Target, a BsuPI domain-containing intracellular proteinase inhibitor protein from Pseudomonadota: MGKIYSTPLFFQVIIDRMNLHCYSILLAVGLLAGPARLLAESTVQVEFIPRTPDQMGAFYEARGFPTPMLDLLSKQCFITVRIHNTGQQTIWLDLDSWEFSSGGKPLRRFHRNHWKPIWKNMQIPMAKQSTFRWTLLPEKLDYQPQEVEGGNIILPRVSTPISLKARFATDSDQQGPVITYTNDTLQCAYDSPE

Starting nanobody: QVQLQESGGGLVQAGGSLRLSCAASGSIADTDMMGWYRQAPGKQREFVAISFWGITRYAGSVKGRFTISRDNAKNTVYLQMNSLEPEDTAVYYCNVNANGEEYWGQGTQVTVSA

In silico complex, binder last:
Amino acid sequence: MGKIYSTPLFFQVIIDRMNLHCYSILLAVGLLAGPARLLAESTVQVEFIPRTPDQMGAFYEARGFPTPMLDLLSKQCFITVRIHNTGQQTIWLDLDSWEFSSGGKPLRRFHRNHWKPIWKNMQIPMAKQSTFRWTLLPEKLDYQPQEVEGGNIILPRVSTPISLKARFATDSDQQGPVITYTNDTLQCAYDSPE
Amino acid sequence: QVQLQESGGGLVQAGGSLRLSCAASGSIADTDMMGWYRQAPGKQREFVAISFWGITRYAGSVKGRFTISRDNAKNTVYLQMNSLEPEDTAVYYCNVNANGEEYWGQGTQVTVSA
Repeated sequence: MGKIYSTPLFFQVIIDRMNLHCYSILLAVGLLAGPARLLAESTVQVEFIPRTPDQMGAFYEARGFPTPMLDLLSKQCFITVRIHNTGQQTIWLDLDSWEFSSGGKPLRRFHRNHWKPIWKNMQIPMAKQSTFRWTLLPEKLDYQPQEVEGGNIILPRVSTPISLKARFATDSDQQGPVITYTNDTLQCAYDSPE
Repeated sequence: QVQLQESGGGLVQAGGSLRLSCAASGSIADTDMMGWYRQAPGKQREFVAISFWGITRYAGSVKGRFTISRDNAKNTVYLQMNSLEPEDTAVYYCNVNANGEEYWGQGTQVTVSA
């Protein structure tokens, strides 16, 4: 009887600090002609949902993944990521710009290309390799206003909390401002003992 | 056993919209992935969109134009298709995974004229 699964962590990304006090005072007292202050408001919502080995195993087993593939994946830390651009401008995901650490040490995220030679060496059918690829968060993706996409990221499994710094560019060349999100309490999920 | 039936296909002019539906004959409450695929004449079936674990993914060729959604009370998955192009012409298939098995619909034809 399964008792406890991973708890999804929902974090509000706060991109700008906005202050409407100037606008409220403006209405009450007639005028400040200065720059408008905006309320601190999230323009990107990012959810991180750690998945247990059993959750990942059942998910890919249902898609016909063979045992050697399932065994390898069950040893990793899977985190489902949902990204919603709630702002008014396009933002750009580049997973290589994200930083991960655990226990004060850098933690290297597995790039999607990490898996290709492994699956080839295991002689995994191309159809399963393709399915695996489609369930990963893309390495790069633009998010137009109001777009929602997600996918899995995969880290080495660790027992201590994971600190991450997520970044989104506000221009396609990554020369302009960067939206930064920090989460210091993410954890790999574990199956409940029975 | 789940049976899937797609509907909503048809002929539309470029720039137009269609909404595809995929009705399941049994409960889909326990499924953790639903998707849409398409196959144009002479081509292999290709991925269009999936929804799993509360997230969505789209093929690059349809991103921004297509939206997958679901209504669990109606056991139905939808694909809203906007800004259709002639290259979207294909048979569209619904896919659901349940009980360790994949289920596919019969397909619905979408034809986009120039």

The site spans the target's helical F59, R63, W134 and T135 and strands carrying T80, R82, D142 and E147 to G151. The nanobody starts with CDR2 across this surface, while its framework F47 meets target W134 and its K63 pairs with target D142 and E147. Numbering is sequential along each chain, and substitutions are always in the nanobody. All structures and binding effects here are a model's predictions, not measurements.

## Mutant 1

F52Y+Y58V, both in CDR2, comes out behind the starting design in the prediction. F52 lies against target F59 and T135; tyrosine keeps the F59 contact but trades packing on T135 for a hydrogen bond to its backbone. V58 loses tyrosine's hydrogen bond and most of its contact with target E149. Either loss could matter.

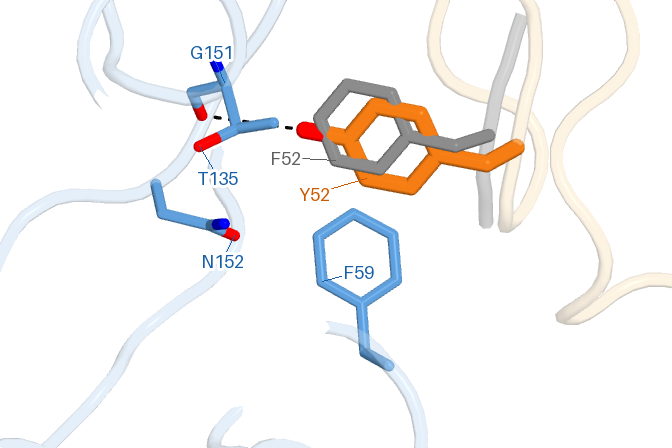
F52Y near target F59 and T135, with the old side chain gray, the new one orange and target residues blue. Dashes in these pictures mark polar contacts in a single prediction; only those that persist from model to model count as bonds in the text.

## Mutant 2

With F52L+T56V, predicted affinity decreases sharply. The model cannot place the nanobody reliably, so the new contacts are unknown. Leucine removes the ring beside target F59, and valine lacks the hydroxyl that T56 offers the backbone of target V148.

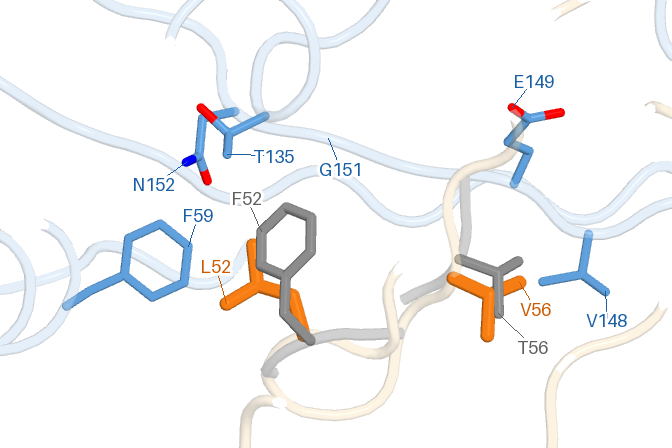
F52L+T56V near target F59, T135 and V148.

## Mutant 3

D32L+F52Y+I55V+R57L is far less likely to bind, by the model, and has no dependable pose. Losing R57 is a plausible cause among the four: it forms a salt bridge with target E149 and a hydrogen bond to the W134 backbone, and leucine's side chain can do neither.

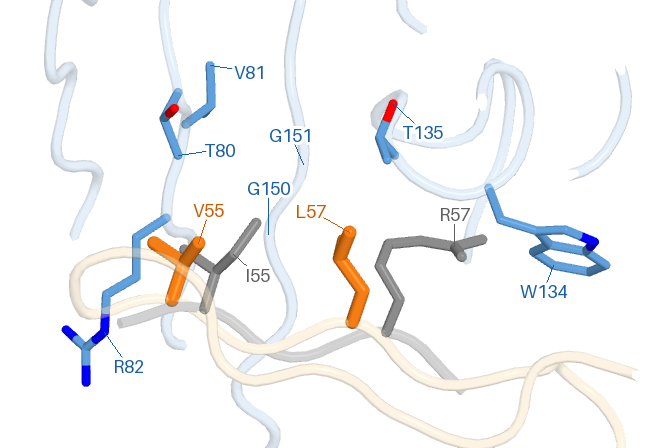
I55V+R57L near target T80, R82 and W134.

## Mutant 4

D32E+G54M+Y58H+A59G leaves predicted affinity about unchanged. H58 keeps tyrosine's contacts with target E149 and adds a hydrogen bond, while M54 loses the backbone bond to target R82. Nanobody positions 32 and 59 are marginal before and after. The starting design remains the working design.

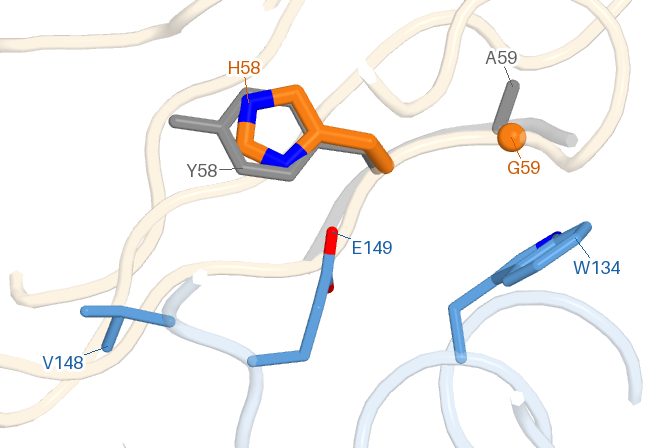
Y58H+A59G near target W134 and E149.

## Mutant 5

R57N+Y58N falls far behind in the prediction. N57 still bonds to the backbone of target W134 but loses arginine's packing and its salt bridge to target E149. N58 keeps only a hydrogen bond to E149. Short, neutral amides seem a poor replacement for this pair.

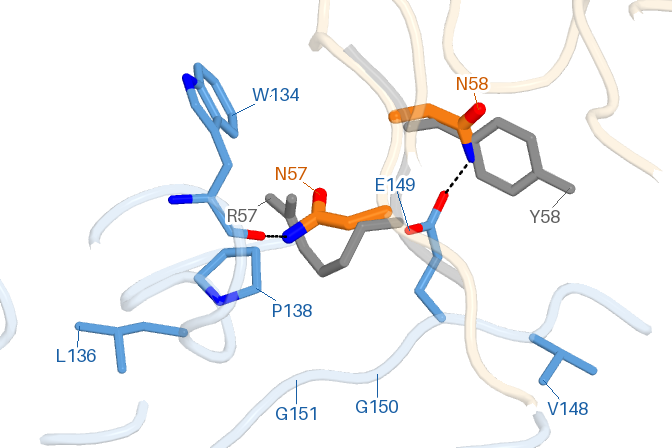
R57N+Y58N near target W134, P138 and E149.

## Mutant 6

Predicted affinity increases with W53L+I55V, which becomes the working design. In CDR2, W53 rests on target R51, Q55, F59 and T80; L53 instead nestles against M56 and F59, and its backbone bonds to R51. V55 keeps target T80, R82 and G150 but gives up G151. The smaller pair may let the nanobody seat better, since its T31 and N97 gain hydrogen bonds to target R63, although G54 loses its bond to target R82.

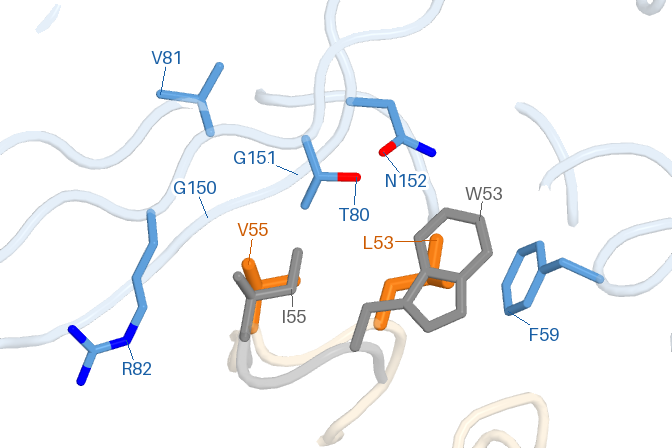
W53L+I55V near target F59, T80 and R82.

## Mutant 7

R57Y+G100S is much less likely to bind than the working design, by the model, which finds no convincing placement. Tyrosine cannot replace the charge that R57 brings to target E149. The serine, in CDR3 where G100 bonds to the backbone of target A62, may also contribute.

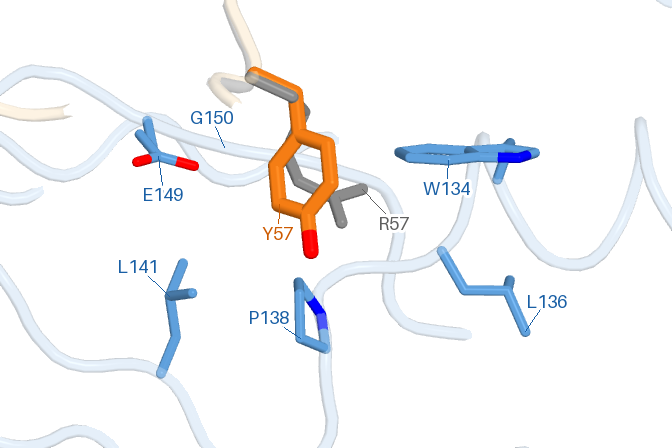
R57Y, laid onto the earlier design's pose, near target W134, L136 and E149.

## Mutant 8

For V55F+A98Y, predicted affinity drops steeply and the pose is uncertain. Phenylalanine may be too large for valine's place among target T80, R82 and G150. Tyrosine also adds bulk in CDR3, where A98 only grazes target A62 and R63.

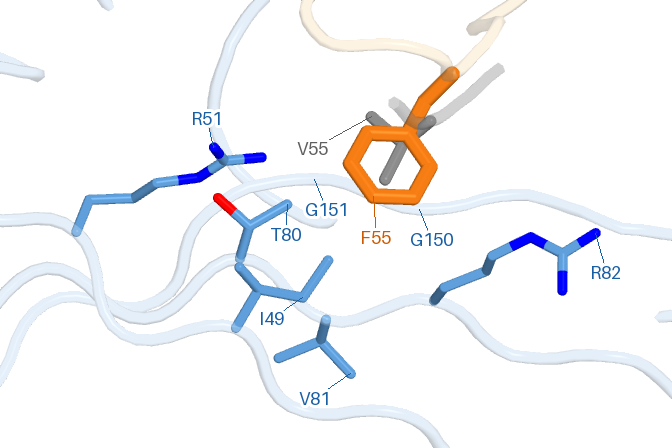
V55F near target T80, R82 and G150.

## Mutant 9

L53A+G100H comes out well behind in the prediction. A53 keeps the backbone bond to target R51 but no longer reaches M56 or F59. H100 keeps the bond to target A62 and adds contacts with E61, so the lost hydrophobic packing at 53 is the likelier explanation.

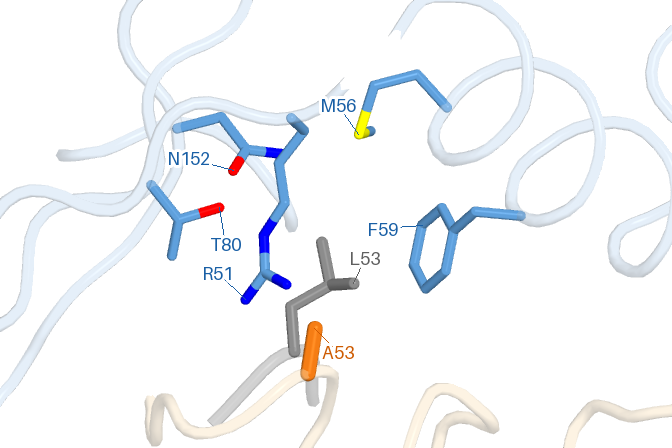
L53A near target R51, M56 and F59.

## Mutant 10

R57I+Y58R greatly decreases predicted affinity. I57 touches target P138 and G150 but loses the salt bridge and the hydrogen bonds to the W134 and L136 backbone. R58 forms salt bridges with target E147 and E149, while the nanobody's M33 loses its packing. Moving the charge along by one residue apparently does not replace R57.

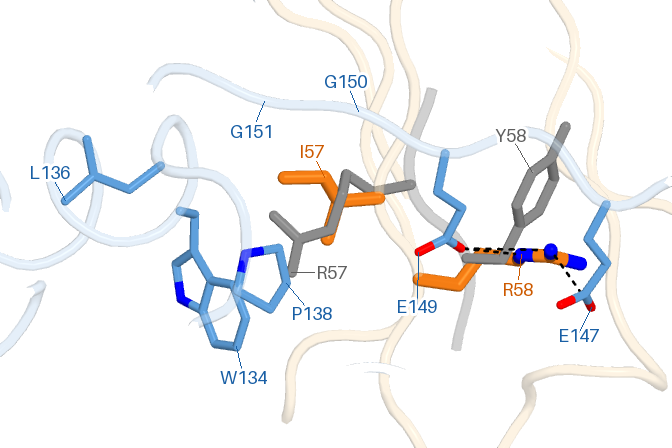
R57I+Y58R near target W134, E147 and E149.

## Mutant 11

By the model, F52Y+Y58T is far less likely to bind. Y52 retains its packing and adds a hydrogen bond to the backbone of target T135. T58 swaps packing on target E149 for an extra hydrogen bond, and the nanobody's N97 loses its bond to target R63. These modest changes do not explain so large a drop.

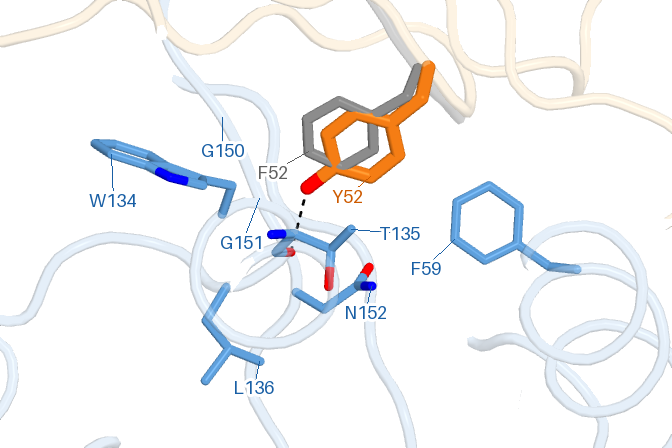
F52Y near target F59 and T135.

## Mutant 12

Y58I+G100R comes out ahead in the prediction and is carried forward. I58 preserves both the backbone bond and the packing at target E149, so a ring appears unnecessary there. R100 keeps the backbone bond to target A62 and adds contact with G64, while the nanobody's D32 now lies against target F59. Neither substitution can be credited alone.

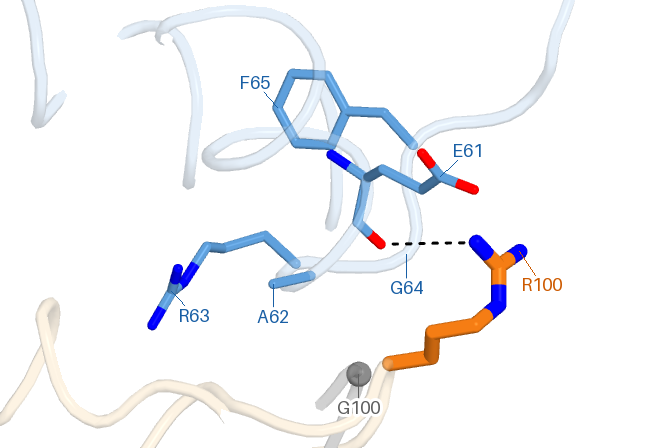
G100R near target E61, A62 and G64.

## Mutant 13

Predicted affinity decreases heavily with F52L+L53R+I58L+N97D, and no reliable pose emerges. Removing the ring at 52 and putting a charge at 53 could both spoil the hydrophobic contact around target F59. The effects of L58 by target E149 and D97 by target R63 cannot be separated out.

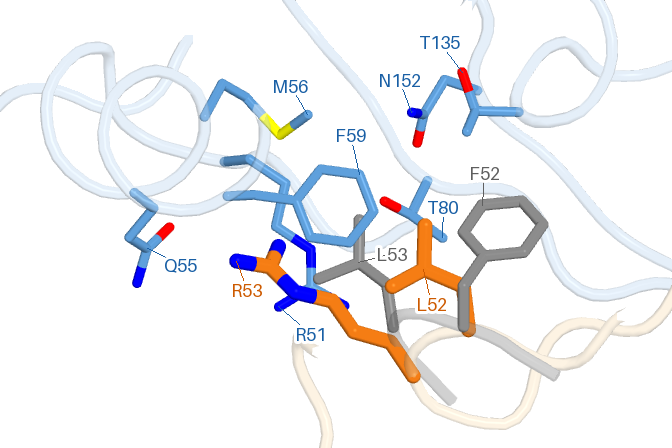
F52L+L53R, laid onto the earlier design's pose, near target M56, F59 and T135.

## Mutant 14

F52R+R100N ends far behind the working design in the prediction, without a trustworthy pose. Arginine probably suits the largely nonpolar spot between target F59 and T135 poorly, though R100's contact with target G64 may be lost too.

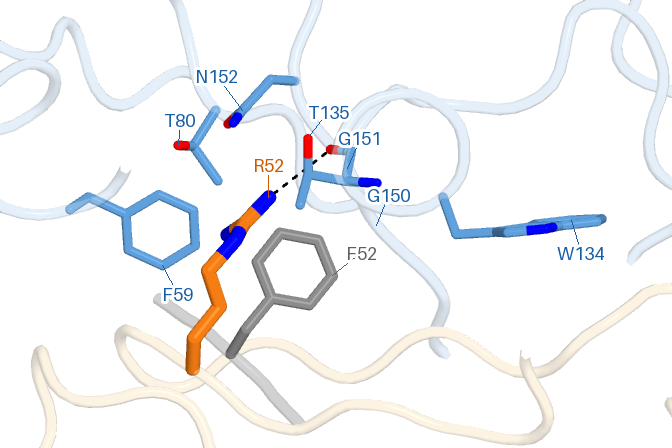
F52R near target F59, W134 and T135.

## Mutant 15

T31R+N97R is about as likely to bind as the working design, by the model, and is not kept. In CDR1, R31 only brushes target R63, as threonine does. In CDR3, R97 keeps the backbone bond to R63 but loses the packing. Neither arginine finds a new partner.

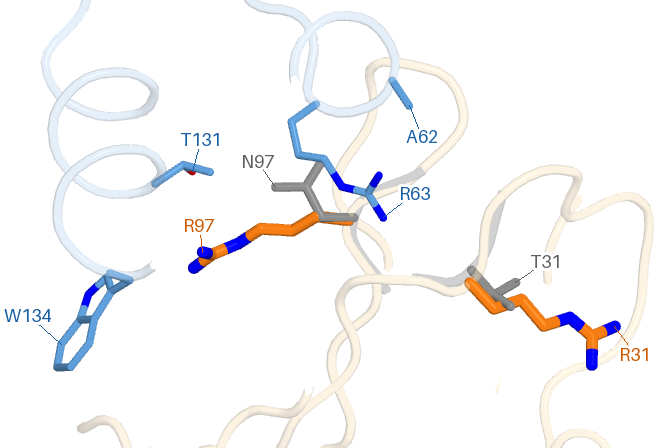
T31R+N97R near target A62 and R63.

## Mutant 16

T31A+M33S+T56I+N97G increases predicted affinity and is kept. In CDR1, S33 replaces methionine's packing on target R63 and T131 with a hydrogen bond to R63, and the nanobody's D32 gains a salt bridge to that arginine. A31 and G97 make little or no contact, so the smaller residues may give R63 room to reach polar partners. I56 loses the bond to target V148 but keeps the backbone pairing with G150.

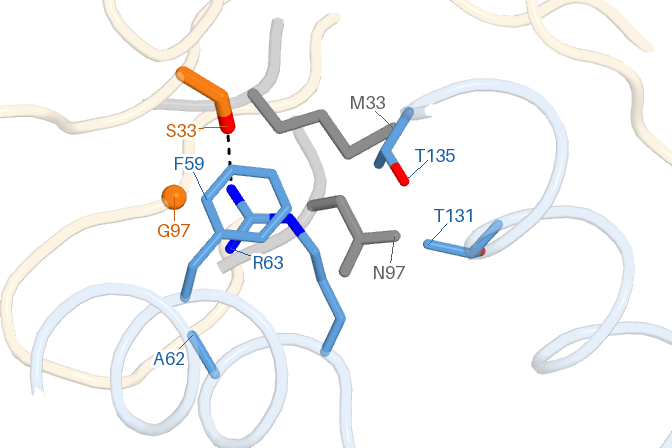
M33S+N97G near target F59, R63 and T131.

## The resulting design

The best design overall carries T31A+M33S+W53L+I55V+T56I+Y58I+N97G+G100R. It comes out far ahead of the start in the prediction, with a confidently modelled interface.

Final sequence: QVQLQESGGGLVQAGGSLRLSCAASGSIADADSMGWYRQAPGKQREFVAISFLGVIRIAGSVKGRFTISRDNAKNTVYLQMNSLEPEDTAVYYCNVGANREEYWGQGTQVTVSA

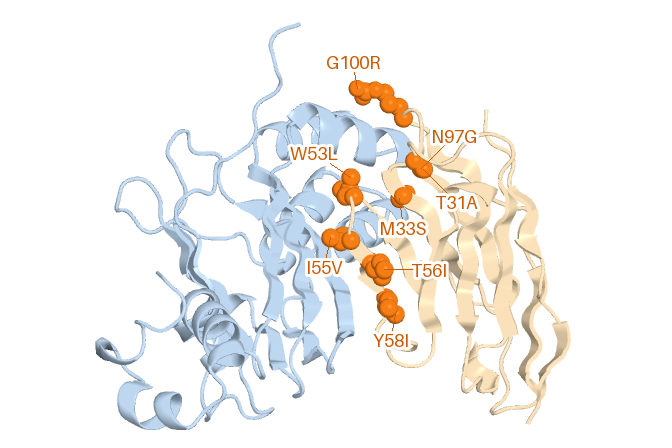
The final complex, with the target pale blue, the nanobody pale orange and side chains that differ from the start as orange spheres.

## What the predictions favor

The predictions favor a hydrophobic CDR2 core: F52 against target F59, W134 and T135, leucine at 53 against target M56 and F59, and a compact valine at 55 by target T80 and R82. The nanobody's Y37, F47 and I50 also contact target W134.

Beside that core, they favor R57, which links the target's W134 and L136 backbone to E149. Positions 56 and 58 bond to target G150 and E149 through their backbones, and both accept isoleucine.

At the edges, complementary charges and polar groups are favored. The nanobody's D32 and S33 meet target R63, and its K63 pairs with target D142 and E147. In the final model, its R100 forms salt bridges with target D54 and E61.

Replacing F52 or R57 is best avoided, since every mutant that does so loses predicted affinity. Alanine or arginine at 53 and phenylalanine at 55 also look unfavorable. Each of these is tested only alongside other substitutions, so the individual effects remain inferences.